# Fitting a nanobody to a Flavobacterium receiver domain

A protein surface that mixes charged side chains, nonpolar groups and backbone poses a problem of compensation: each polar group that a binder covers gives up water and needs a suitable partner in return. Here that surface belonged to a response regulator receiver domain-containing protein from Flavobacterium, and the binder was a nanobody.

Target sequence: MQTNASILLIEDNLIDQLITTKLLKKTFENFHYHVVNDGKEGMDWLNAINYNSIEHLIILLDIKMPGMDGFEFLNNYDALSEELKNKTEIYMLSSTLDPNDLKKANENTYVKKLFNKPLSVDQFVEIIMH

Starting nanobody: QVQLVESGGGLVQAGGSLRLSCAASRRTSSTYAVAWFRQAPGKEREFVAKIRLLFGPTTYGDSVKGRFTISRDKGKNTVYLQMDSLKPEDTAVYYCAAEQRAYRTDGPELYRYWGQGTQVTVSS

Here is the predicted structure of the unmutated complex.
């Protein structure tokens, strides 16, 4: 598999941003990391990239954010091109396992899995490498 | 909704080869994995092979490992099963299945979308 994979972390909490990126870089040091502070910045980033230059994109998407939250982001994501989506996997992050959030995540066709924070890198590696 | 269509089945002599195709009609961007299962008369569906659409290893059932190869066309919504060194016991209806969620197990109960199946018959 290519070393050109990119991670877009959409997370409003600065401490959670640092914890998540530090944990992942120890395991996936050759990935490209991009961090944005809310769903709107995530959409801006996706609209600005040349999707022909990316091979694989992993979006780590926090549920609770001010402004555009994780589920609102997913609604806007639905309108993006199929070419970008065919290169993309989305995983949601939550500080709690709220049953309503679990239900909404399970009902969304783009969400591959919801993880509790702090992210378990072992579980994440097992899922994305399986 | 993903609609899956299998093709490439048929009659072949033992030792021969076939290539099955699984074409998806829409929205492959929501698909996490595609798998092949097979069902011989009077038996339960058996896991054959799995491919993850973005990245990750391919997985095979023990009875086909080394003889079957699952792959995909990067530019199309198509997954292939190359079946080599076929044996009469490979005779079955072969189904492709798709799942949108990340699971560790390969049981048929975890796959939401299924094709109609294609018959493979291996004669002695």
């Amino acid at each position: 598999m290519q070393t050109n994979a990119s991670i877009l972390l959409i997370e409003d909490n600065l401490i959670d941003q640092l914890i998540t990126t530090k944990l992942l870089k120890k395991t996936f040091e050759n990935f490209h990391y991009h961090v944005v502070n809310d769903g709107k910045e995530g959409m801006d980033w996706l609209n600005a990239i040349n999707y022909n230059s990316i091979e694989h994109l992993i979006i780590l998407l926090d549920i609770k954010m001010p402004g555009m939250d994780g589920f609102e982001f997913l609604n806007n994501y639905d309108a993006l091109s199929e070419e970008l989506k065919n290169k993309t996997e989305i995983y949601m992050l939550s500080s709690t396992l709220d049953p309503n959030d679990l239900k909404k995540a399970n009902e969304n066709t783009y969400v591959k899995k919801l993880f509790n924070k702090p992210l378990s890198v072992d579980q994440f590696v097992e899922i994305i490498m399986h | 909704q993903v609609q899956l269509v299998e093709s490439g089945g048929g009659l072949v002599q033992a030792g021969g080869s076939l290539r099955l195709s699984c074409a998806a009609s829409r929205r492959t961007s929501s698909t996490y994995a595609v798998a092949w299962f097979r069902q011989a008369p009077g038996k339960e569906r058996e896991f054959v092979a799995k491919i993850r659409l973005l990245f990750g290893p391919t997985t095979y059932g023990d009875s086909v490992k080394g003889r079957f190869t699952i792959s995909r066309d990067k530019g199309k919504n198509t997954v292939y099963l190359q079946m080599d060194s076929l044996k009469p016991e490979d005779t079955a209806v072969y189904y492709c299945a798709a799942e949108q969620r990340a699971y560790r197990t390969d049981g048929p109960e975890l796959y939401r979308y299924w094709g109609q199946g294609t018959q493979v018959t291996v004669s002695s």

All structures and changes in binding described here were computed, and none was measured. Residues are numbered sequentially along each chain, without an antibody scheme. Each candidate was made from the running best and compared with it.

## T28S

The starting nanobody had no reliable placement on the target, so its CDR1 residue T28 had no assignable partners. The swap to serine was predicted to be neutral and was not kept. S28 only grazed target N86.

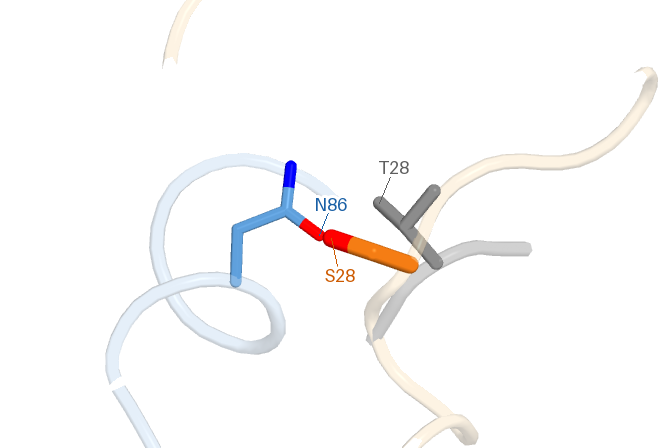
T28S beside target N86, with the old side chain gray, the new one orange and the target blue. Only one of the repeated predictions is pictured each time, with dashes for its possible hydrogen bonds; the discussion ignores those that don't recur across predictions.

## R101K

Binder R101, in CDR3, likewise had no defined contacts when it became lysine. Predicted affinity rose, and this candidate became the running best. K101 hydrogen-bonded to the backbone of target A105, N106, N108 and V111 and lay against N106 and K112. A target helix ends here, and lysine's compact ammonium group probably fitted among the free carbonyls better than arginine's broad guanidinium.

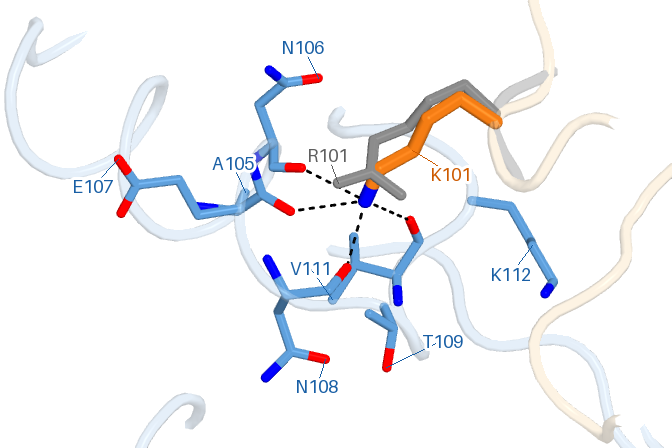
R101K with target A105, N106, N108, V111 and K112.

## R52D

This swap put aspartate in place of CDR2's R52, which formed a salt bridge with target E89 and hydrogen bonds to Y91 and the backbone of I127 and H130. The predicted loss was large, and arginine stayed. No dependable binding pose remained, plausibly because the short acid could not span those partners and would repel target E89.

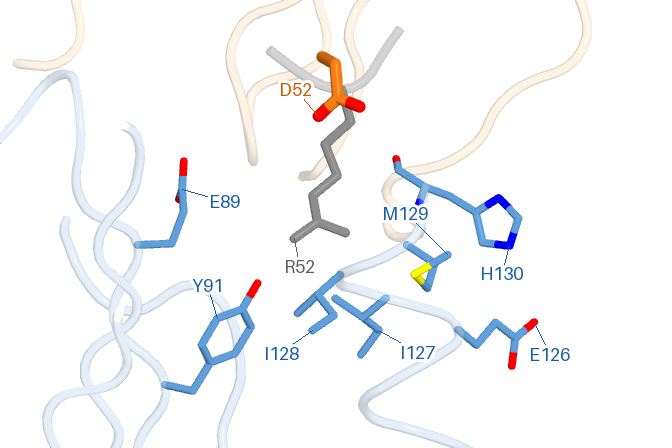
R52D with target E89, Y91, I127 and H130.

## A102D

In CDR3, A102 rested on target K112 and shared a backbone-to-backbone hydrogen bond with it. Aspartate here was computed to be strongly unfavorable and was dropped. The complex could no longer be modelled with confidence. With the two main chains so close, there may have been little room for a carboxylate and its water.

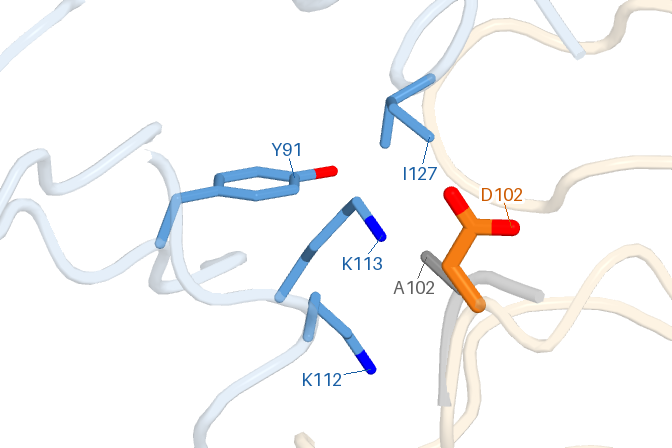
A102D with target Y91, K112, K113 and I127.

## R52D/L54N

This candidate paired R52D with asparagine at CDR2 position 54. Binder R52 bridged to target E89, while L54 packed against target H56, K87, T88 and E89 and bonded to H56 through its backbone. The pair scored far below the running best and was discarded, having no settled pose. R52D alone had done likewise, so the effect of L54N remained unknown.

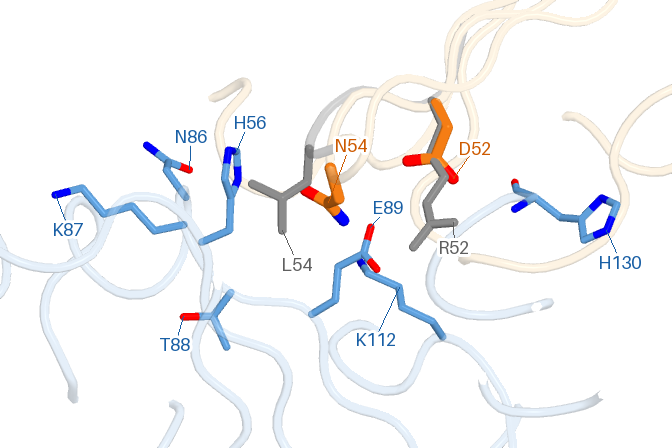
R52D/L54N laid onto the earlier design's pose, near target H56, K87, T88 and E89.

## R27H

R27 in CDR1 made only glancing contact with target N86. Histidine scored about level with it, leaving the running best unchanged. H27 leaned on target E82 and hydrogen-bonded to it, but that new contact brought no evident advantage.

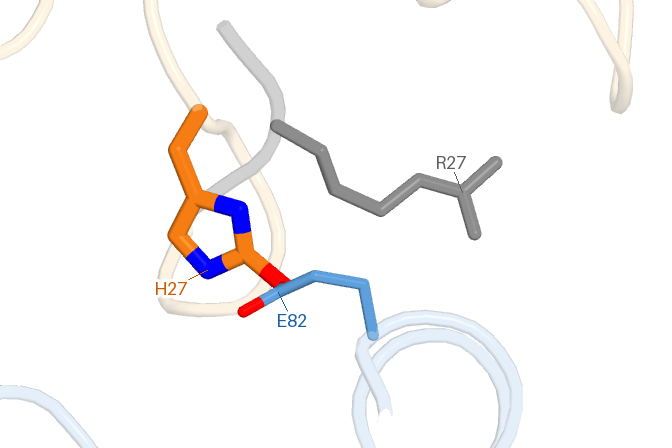
R27H near target E82, with the old binder laid onto the new pose.

## K101F

Phenylalanine replaced the CDR3 lysine that bonded to the backbone of target A105, N106, N108 and V111. Predicted affinity fell steeply, so K101 was retained. The candidate had no trustworthy pose. A phenyl ring cannot donate those hydrogen bonds, and since arginine had also scored below lysine, the site seemed to need both a donor and the proper shape.

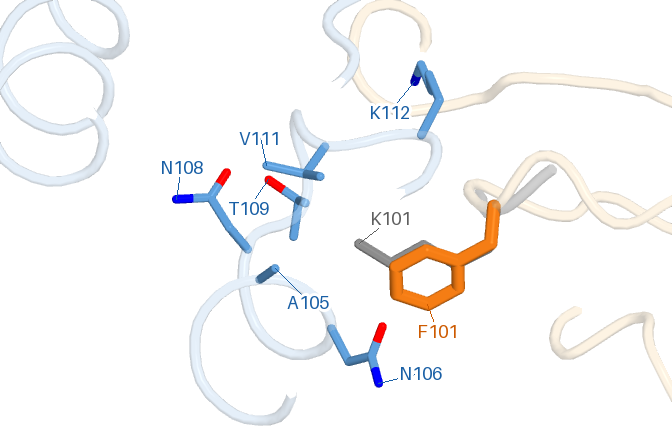
K101F with target A105, N106, N108 and V111.

## S30Q

Binder S30, in CDR1, touched target T109 and bonded through its backbone to K112. Lengthening it to glutamine was predicted to be neutral, and serine stayed. Q30 still touched T109, while the backbone bond to target K112 passed to binder S29 and binder R27 gained a salt bridge with target E82. The loop appeared to exchange one arrangement for an equivalent one.

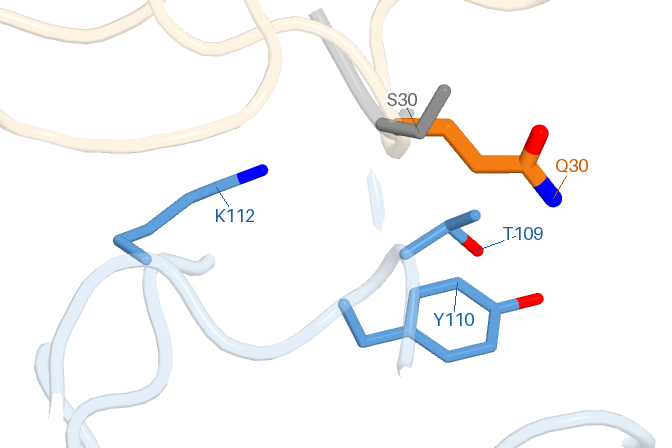
S30Q with target T109, Y110 and K112.

## L53R

L53 in CDR2 had no persistent contact with the target. Arginine there was computed to be favorable and was carried forward. R53 lay against target N86 and hydrogen-bonded to the backbone of N86 and T88, at the end of another helix. Binder R27 also gained a salt bridge with target D78, although binder L54 lost its bond to target H56. The new bonds apparently outweighed the cost of bringing R53 near the positive target K112.

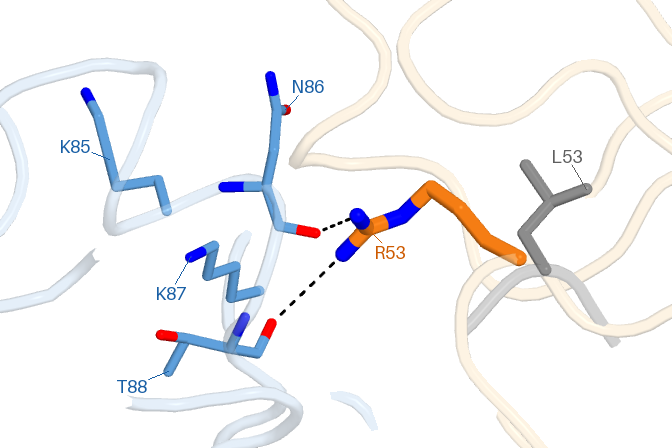
L53R with target K85, N86, K87 and T88.

## D106N

Asparagine removed the charge of D106, a CDR3 residue with no lasting target partner. The result was a predicted loss, and the candidate was set aside. Binder N106 did not engage the target either. Contacts shifted elsewhere, including a lost hydrogen bond from binder Y103 to the target's own N106, but they offered no clear explanation.

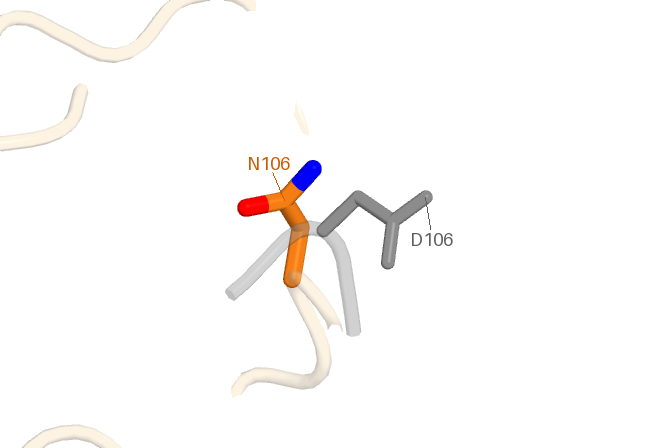
D106N, with no target residue close enough to be drawn.

## R53Q

Glutamine replaced the CDR2 arginine that reached the backbone of target N86 and T88. This was predicted to be deleterious, and R53 stayed. Q53 made no stable contact, and binder R27 lost its links to target D78 and Y110. With both leucine and glutamine below arginine, the position probably rewarded reach combined with positive charge.

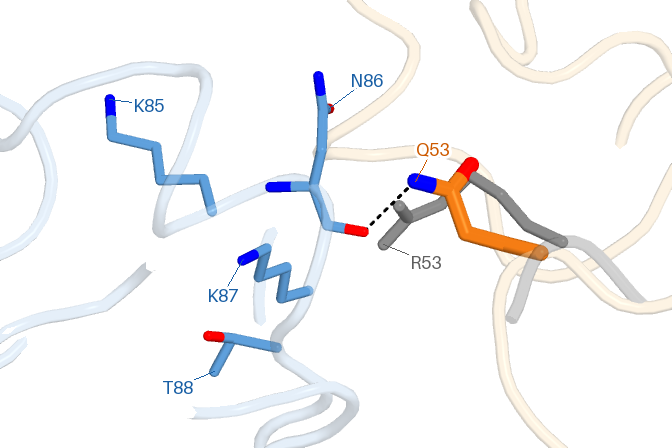
R53Q with target K85, N86, K87 and T88.

## S29T/S30V

Two CDR1 serines became β-branched residues. S29 had hydrogen-bonded to target E82, touched K85 and bonded through its backbone to N86, while the backbone of S30 bonded to target K112. The candidate scored below the running best and was not kept. T29 preserved the E82 bond and V30 packed against target T109 and Y110, but binder R27 lost its salt bridge to target D78 and binder T28 its bond to target N86. Branching may have disturbed the loop, though neither swap was tested alone.

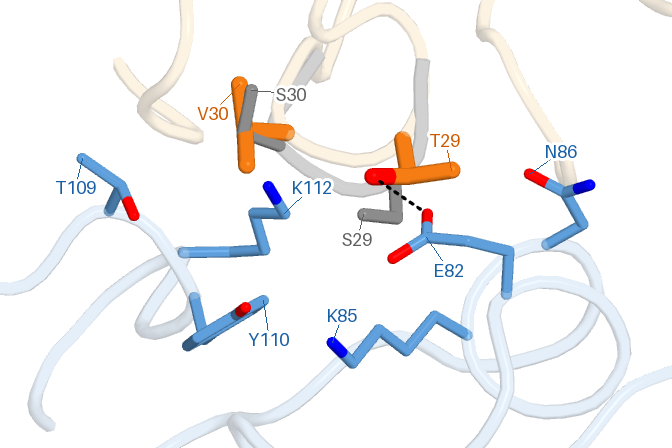
S29T/S30V with target E82, K85, N86, T109, Y110 and K112.

## P57R

P57 in CDR2 touched only target M129. Swapping it for arginine gave a large predicted gain and a new running best. R57 lay along target M1 and M129 and hydrogen-bonded to T3 and the backbone of I128 and M129, linking the two ends of the target chain. Binder R53 added a bond to the backbone of target K85. Arginine's length and hydrogen-bond donors, which proline lacks, probably explained much of the gain.

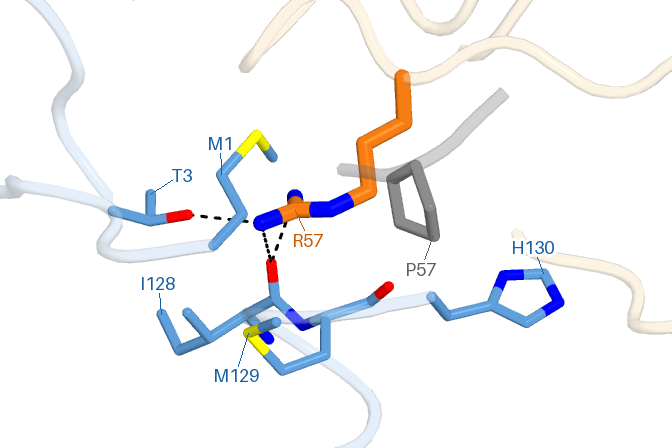
P57R with target M1, T3, I128, M129 and H130.

## R112D

This swap reversed the charge of binder R112, a CDR3 residue without regular target contacts. Predicted affinity was essentially unchanged, and arginine was retained. D112 found no partner either, which suggested that charge at this position mattered little.

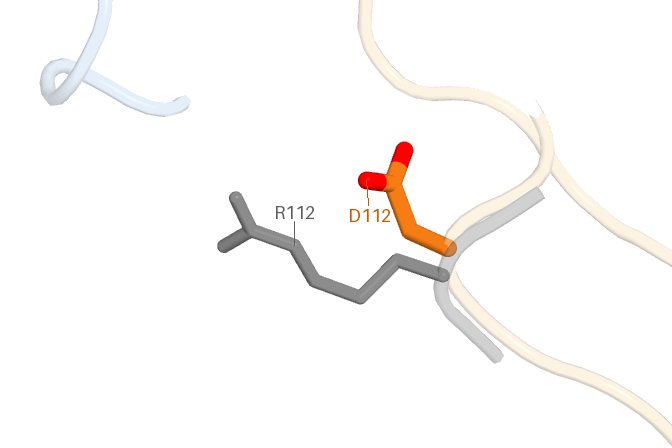
R112D, with no target residue near enough to show.

## D106N/Y111F

D106N was tried again, now with a swap that removed the hydroxyl of binder Y111. Neither original CDR3 residue held a consistent target contact. The pair was predicted to be beneficial, and both swaps were carried forward. The new side chains also lacked steady partners, but binder R52 gained a hydrogen bond to target Y91 and binder Q100 one to target T109, suggesting an indirect effect through loop shape. D106N alone had been unfavorable, but that was before P57R, so the credit could not be assigned to Y111F.

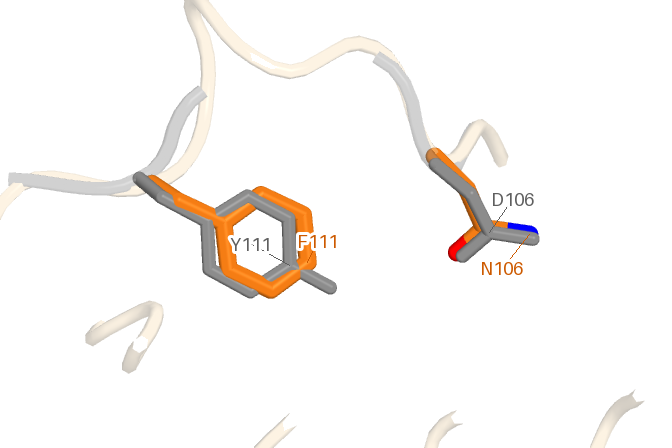
D106N/Y111F, with no target residue within drawing distance.

## F55W

F55 in CDR2 nestled among target T3, A5, H56, I58 and I128. Enlarging it to tryptophan was computed to be unfavorable, so phenylalanine stayed. W55 added a hydrogen bond to the backbone of target N4 but no longer touched A5, and binder R52 lost its bond to target Y91. The larger ring probably sat less snugly in this largely nonpolar patch.

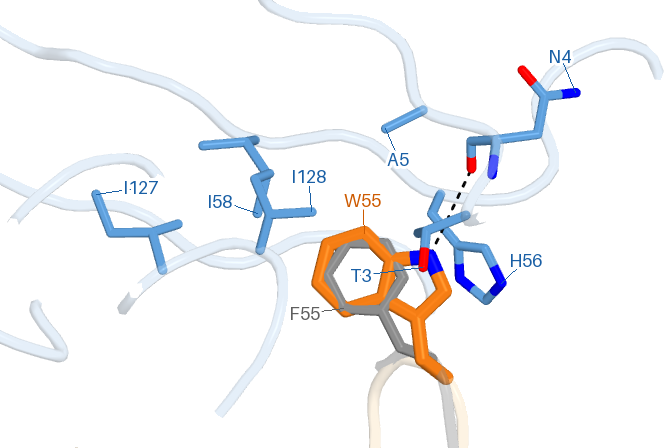
F55W with target T3, N4, A5, H56, I58 and I128.

## F55Q

Glutamine replaced the same phenylalanine, whose partners included target A5, I58 and I128. Predicted affinity fell sharply, and the swap was rejected. Q55 made only a hydrogen bond to the backbone of target I128, while binder R52 and R53 both lost bonds. Together with tryptophan, this suggested that a hydrogen bond could not replace well-fitted nonpolar packing here.

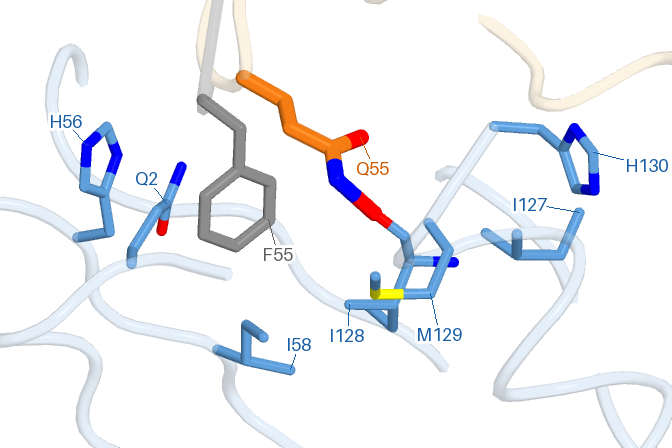
F55Q with target H56, I58, I127 and I128.

## R101K/L53R/P57R/D106N/Y111F

The best design overall carried these five swaps. It scored far above the starting nanobody and had a confidently modelled interface.

Final sequence: QVQLVESGGGLVQAGGSLRLSCAASRRTSSTYAVAWFRQAPGKEREFVAKIRRLFGRTTYGDSVKGRFTISRDKGKNTVYLQMDSLKPEDTAVYYCAAEQKAYRTNGPELFRYWGQGTQVTVSS

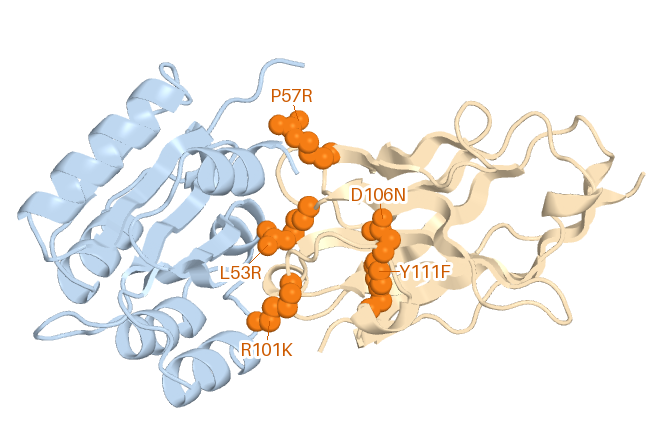
The whole final complex, with the target pale blue, the binder pale orange and the side chains that differ from the start as orange spheres.

## What this target wants from a binder

The predictions favored positive side chains that donate hydrogen bonds to the target's backbone: lysine at binder position 101 and arginine at 53 and 57. Binder R52 did the same while pairing with target E89. Beside these, the predictions preferred phenylalanine at 55, against target A5, I58 and I128, and a small alanine at 102, where the main chains met. Binder L54 added packing but was never varied alone, and N106 with F111 was favored only as a pair.

The predictions argued against acids at binder positions 52 and 102, a nonpolar ring at 101, a larger or polar residue at 55, and branching at 29 and 30 together. The single swaps tried at 27, 28, 30 and 112 made little computed difference.